Biochemist: This site on a phage portal protein mixes greasy valines and an isoleucine on β-strands with asparagines and charged side chains. How does a minibinder cover the nonpolar parts without burying polar groups unpaired?

The target sequence is: MEIVFSINNNAEIMVMPAAPEFEIAEAQGNDTFQGLTVNIRMIGNKELRTMSLSSFFPSKRYPWMSPYADVNPQAYIDFFKSIKTQRIPARIVISDNNDREVLNMAVSIDNFTYKYRKNGDVDYTLDMTEYVFVRAGGING

The starting binder, 73 residues long, is: SPFVERVLADLRREYPDDPRVAEALRRQSREQIERFLKPFEKRPDDYRHAARIFYLHSTAQVEELAALEGLSQ

Co-folded model of the target and the binder:
Amino acid sequence: MEIVFSINNNAEIMVMPAAPEFEIAEAQGNDTFQGLTVNIRMIGNKELRTMSLSSFFPSKRYPWMSPYADVNPQAYIDFFKSIKTQRIPARIVISDNNDREVLNMAVSIDNFTYKYRKNGDVDYTLDMTEYVFVRAGGING
Amino acid sequence: SPFVERVLADLRREYPDDPRVAEALRRQSREQIERFLKPFEKRPDDYRHAARIFYLHSTAQVEELAALEGLSQ
Repeated sequence: MEIVFSINNNAEIMVMPAAPEFEIAEAQGNDTFQGLTVNIRMIGNKELRTMSLSSFFPSKRYPWMSPYADVNPQAYIDFFKSIKTQRIPARIVISDNNDREVLNMAVSIDNFTYKYRKNGDVDYTLDMTEYVFVRAGGING
Repeated sequence: SPFVERVLADLRREYPDDPRVAEALRRQSREQIERFLKPFEKRPDDYRHAARIFYLHSTAQVEELAALEGLSQ
């Protein structure tokens, strides 16, 4: 598995050092209406997909690291902080070991935490939600 | 830059059946192409891998960017 983030139409591209286990949540906004004699299940819209990543940014090269990743935790910290500061979506692309696309979506970075270890490695978490581009004209018209 | 022109030709050749490629490459700055791919210029396997990363991130955004520009029409 390889995880890559990009912003601003490839102005910056960051290959993650490793691909931790991840789970994609695809909820459905369904409701149950209680009738007099039978309950009615209403099938709503698909919710936006969500996912979280938890791993660390290496301060030194480990043998399992992607050869395309940066060995500099601050580069990743600055990248994810800049996404939140600029108030922009990112694009996450995940590929399997056969170079097949597993996931490719725009996301908002909802939460980014980072914690420095004594050895210089940095633990992180990323929470993200699928971002769907919409026309502003749709609101007005 | 001769390198950027080579990258553009390589991407068109490698993904001939993807109708998004021409538009995706038109939207990319030549500086972005060079910044990401130039480090791999002399390593063919690494170059091909990095070019695929660039392709996936650029083509996926075509409809998204077109929707934003559609606000002007």

Structural biologist: We can compare each variant with its parent, the best design so far. All structures and binding outcomes here are predicted, not measured.

Biochemist: What do F36W in binder helix 3 and H49M in helix 4 do?

Structural biologist: They are predicted to weaken binding greatly. In the parent, F36 rests on target I13, while H49 hydrogen-bonds to target E2 and lies against Y68. The variant has no reliable placement. Added bulk or a lost polar partner could be responsible.

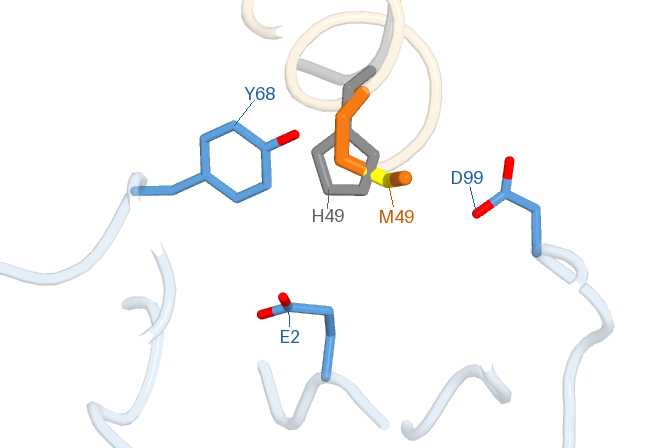
H49M beside target E2, Y68 and D99, with the old side chain gray, the new one orange and target residues blue. Only one of the repeated predictions is pictured each time, with dashes for its possible hydrogen bonds; the text goes by what most predictions agree on, which may be fewer bonds.

Biochemist: What about D45M and D46I in the loop before helix 4, with Q61W in that helix?

Structural biologist: That variant scores far below the parent. D46 originally hydrogen-bonds to target Y68, and Q61 touches target R91. With all three side chains turned hydrophobic, the binding position becomes too uncertain to interpret.

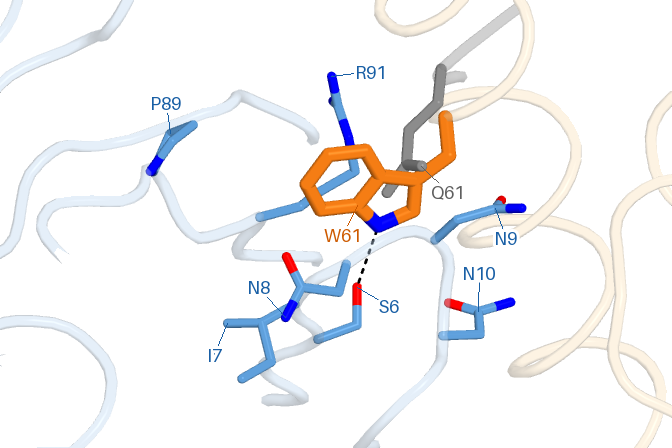
Q61W near target S6, N9, N10 and R91.

Biochemist: And S58A with L65Q, both in helix 4?

Structural biologist: The modelled interaction gets much stronger, and both mutations carry forward. Their own contacts hardly explain it: position 58 grazes target N10 either way, and 65 loses a faint touch with target N9. Elsewhere, binder P39 and F40 gain contact with target I13, so helix 3 may settle better.

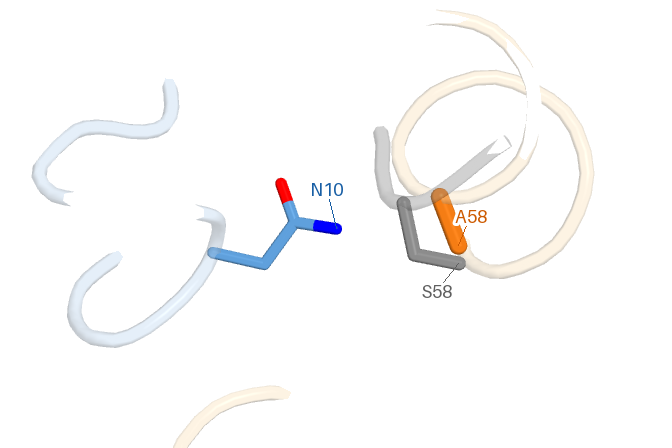
S58A beside target N10.

Biochemist: How about R13A in helix 1, with H57F and A67V in helix 4?

Structural biologist: This set is expected to enhance affinity and becomes the parent. H57 lies on target V4, F5, S6 and V93, hydrogen-bonding to S6. F57 gives up that bond but keeps the packing, adds target N10 and R91, and bonds to N10 through its backbone. A nonpolar ring plausibly suits the valines, though the mutations aren't separated. V67 brushes target F133 and R135, while position 13 stays off the interface.

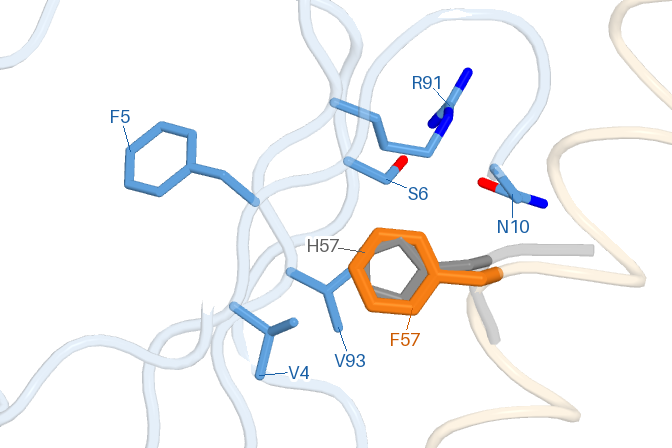
H57F among target V4, F5, S6, N10, R91 and V93.

Biochemist: What happens with F57Y and E64Y in helix 4?

Structural biologist: Predicted binding weakens sharply, leaving no dependable pose. The parent's E64 forms a salt bridge with target R91 and touches F133. Tyrosine removes that charge, while at 57 it adds a hydroxyl to a closely packed ring. Either could be costly.

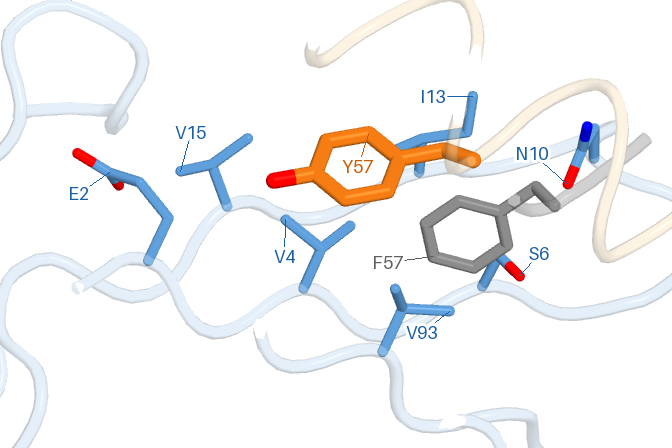
F57Y near target V4, S6, N10 and V93.

Biochemist: And D10A in helix 1 with A22P in helix 2?

Structural biologist: The variant scores about level with the parent, which stays. Neither position makes lasting contact with the target, before or after.

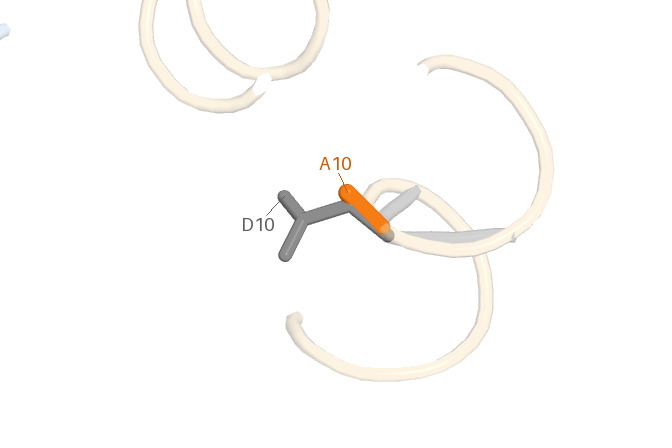
D10A, with no target residue close enough to draw.

Biochemist: What of H49V and F57E in helix 4?

Structural biologist: They are predicted to diminish binding severely. V49 still touches target Y68 but loses histidine's hydrogen bonds to target E2 and D99. E57 bonds to target S6, yet retains only V93 from the ring's packing partners. Burying a carboxylate there is probably expensive, and binder R52 also loses its salt bridge to target D99.

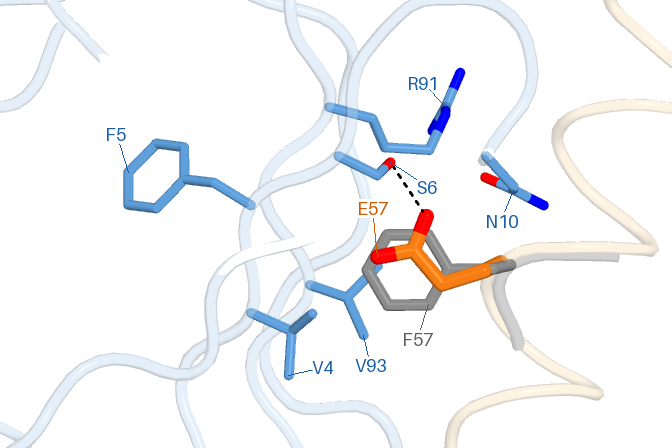
F57E among target V4, S6, R91 and V93.

Biochemist: Suppose we take K42N in helix 3 and D46L in the following loop?

Structural biologist: The modelled interaction gets much weaker. K42 lies along target Y68 and bonds to the backbone of A69, whereas N42 bonds to the backbone of target P67. L46 cannot keep aspartate's hydrogen bond to Y68 and only skims it. Together they seem to loosen the hold on this target loop.

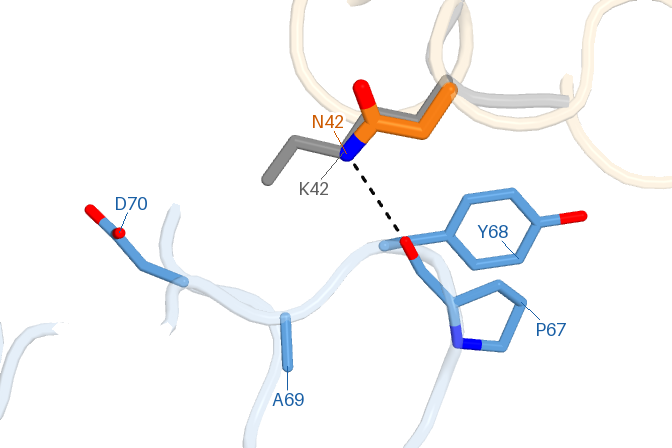
K42N beside target P67, Y68, A69 and D70.

Biochemist: How do F57H and Q61N in helix 4 fare?

Structural biologist: They score far below the parent. Histidine regains its bond to target S6 but loses the packing and backbone bond to N10. Q61 touches target N9 and bonds to its backbone, while the shorter N61 hydrogen-bonds to target N9 and R91. These new polar contacts apparently don't compensate.

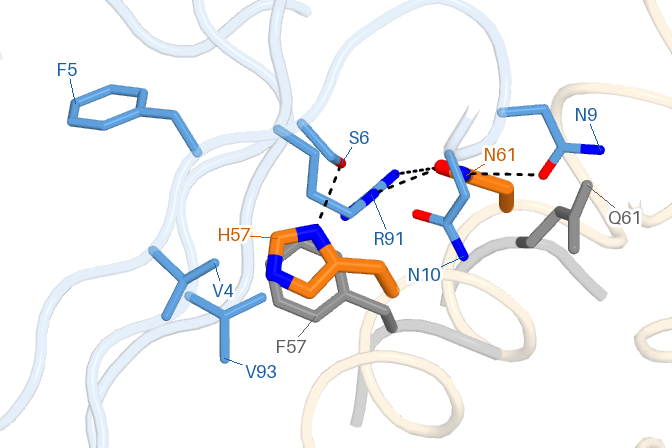
F57H and Q61N near target S6, N9, N10 and R91.

Biochemist: And Q61N with R30P in helix 3?

Structural biologist: Predicted binding is essentially unchanged, so the parent stays. N61 still touches target N9 without the backbone bond, and position 30 has no stable contact either way. This suggests that F57H causes most of the previous variant's loss.

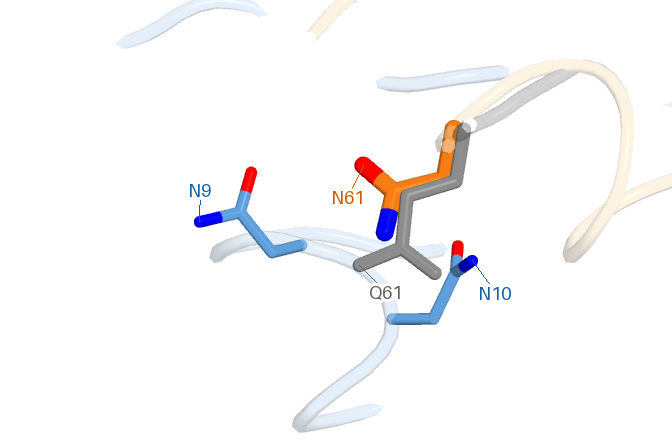
Q61N beside target N9 and N10.

Biochemist: What about F36S in helix 3, with A58Q and Q65Y in helix 4?

Structural biologist: They are expected to reduce affinity substantially. S36 still meets target N10 and I13, but offers less surface than phenylalanine. Q58 turns a light touch on target N10 into a hydrogen bond, while binder F57 loses its N10 contacts, perhaps through crowding. Position 65 just grazes target N9 in both.

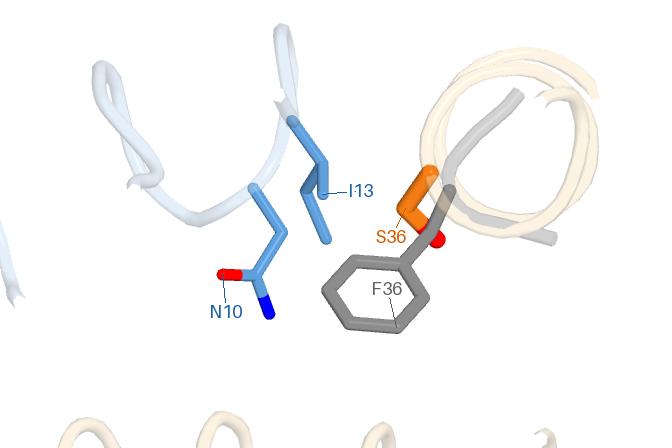
F36S beside target N10 and I13.

Biochemist: And F40Y and K42E in helix 3, together with F57Y?

Structural biologist: Modelled binding is far weaker. F40 spans target I13, V15 and Y68, whereas Y40 keeps only Y68 and bonds to target E2. E42 loses lysine's hold on target Y68 and A69. Y57 adds bonds to the target backbone at V4, R91 and V93, but the new hydroxyls may not repay the cost of leaving water.

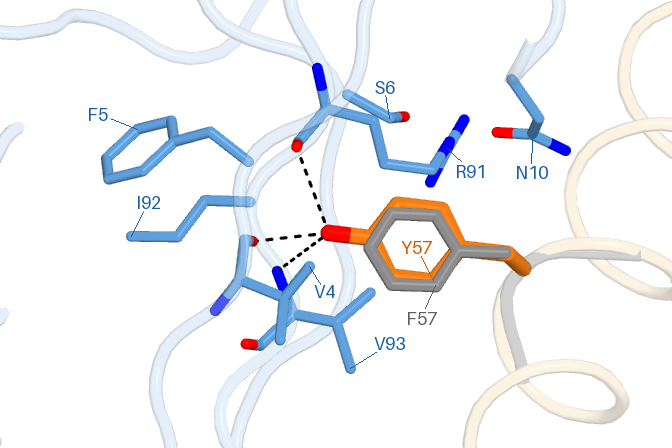
F57Y among target V4, S6, N10, R91 and V93.

Biochemist: What do R43N in the loop after helix 3 and Q73N at the C-terminus do?

Structural biologist: Expected affinity stays about the same, and neither is kept. R43 rests on target P67 and Y68. N43 keeps Y68 and hydrogen-bonds to it as binder D46 loses its own bond, possibly an even trade. N73 gives up only a faint contact with target R135.

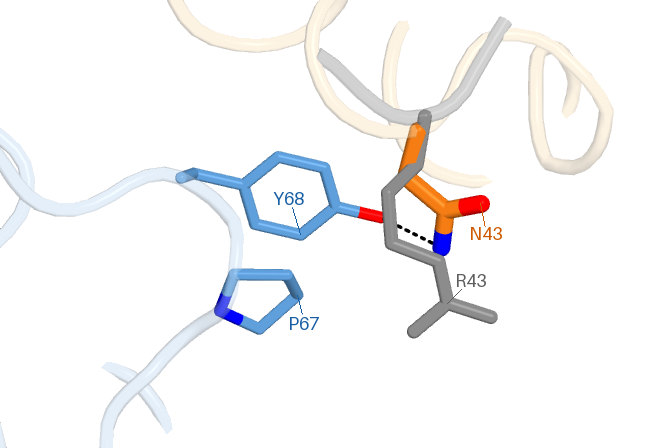
R43N beside target P67 and Y68.

Biochemist: How about R52K in helix 4 and G70I in the tail?

Structural biologist: The pair is predicted to diminish binding. K52 touches target D99 but lacks arginine's salt bridge, so positive charge alone may not suffice without the reach and shape of guanidinium. Position 70 goes from brushing target R135 to resting on A136.

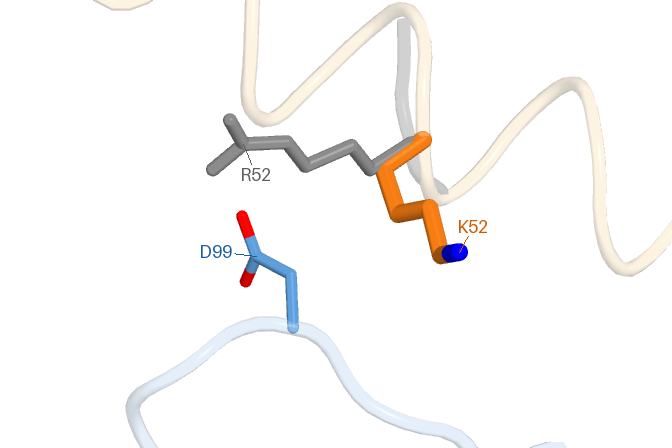
R52K beside target D99.

Biochemist: And R52L with F57Y?

Structural biologist: This variant scores far below the parent. L52 stays against target D99 but cannot pair with its charge. Y57 keeps most of the ring's packing and bonds to the target backbone at V4, F5 and R91. The lost salt bridge, the added hydroxyl or both may be to blame.

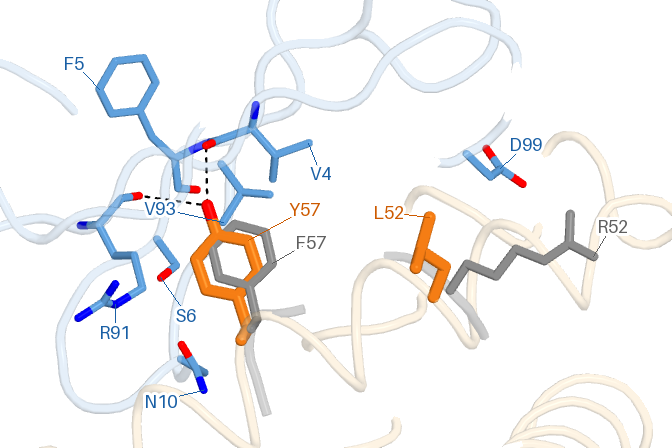
F57Y and R52L near target V4, F5, R91, V93 and D99.

Biochemist: What comes of P39M in helix 3, L56H in helix 4 and G70E in the tail?

Structural biologist: The modelled interaction gets weaker. M39 touches target I13, as proline does. H56 retains leucine's contacts with target V93, E101 and N104 and adds a bond to the D99 backbone, while E70 gains a salt bridge to target R135. However, binder F40, K42 and R43 lose contacts with target I13, A69 and P67, respectively, which may outweigh those gains.

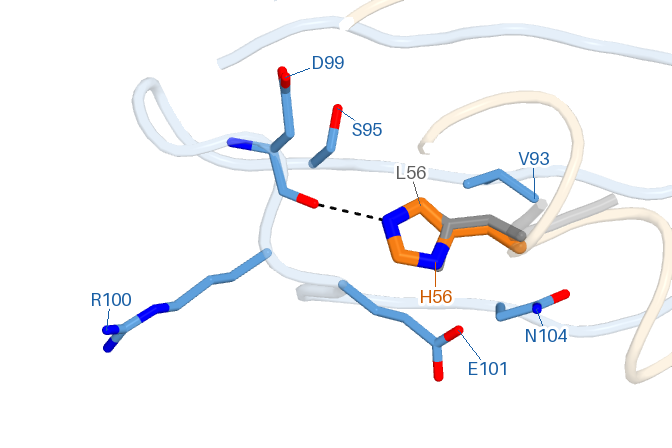
L56H near target V93, D99, E101 and N104.

Biochemist: Which design comes out best overall?

Structural biologist: The one carrying R13A, H57F, S58A, L65Q and A67V, which scores far above the start.

Its sequence is: SPFVERVLADLRAEYPDDPRVAEALRRQSREQIERFLKPFEKRPDDYRHAARIFYLFATAQVEEQAVLEGLSQ

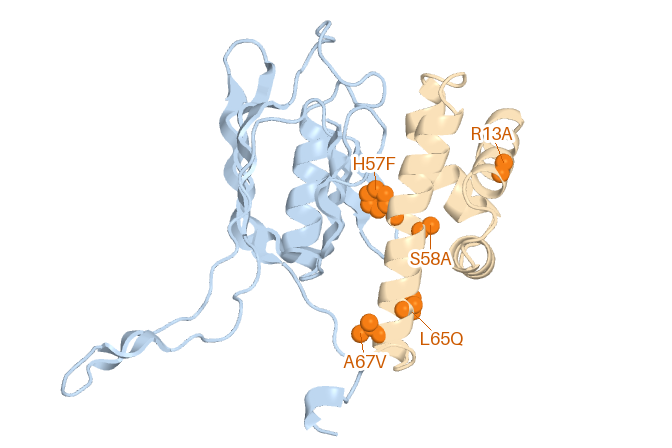
The final complex, with the target pale blue, the binder pale orange and side chains that differ from the start as orange spheres.

Biochemist: So what does this target want from a binder?

Structural biologist: The predictions favor nonpolar cover for its strands: binder F57 over target V4 and V93, L56 on V93, and F36 and F40 around target I13. Around that, they favor matched polar partners: binder R52 with target D99, H49 with target E2 and D99, E64 with target R91, and K42 and D46 at the target's Y68 loop. Small A58 paired with Q65 is also preferred.

They disfavor combinations that put histidine, glutamate or tyrosine at binder position 57, or strip away those polar partners, although most of these mutations are never seen alone. Extra hydrogen bonds are no guarantee of stronger predicted binding, especially when existing packing or a salt bridge is lost.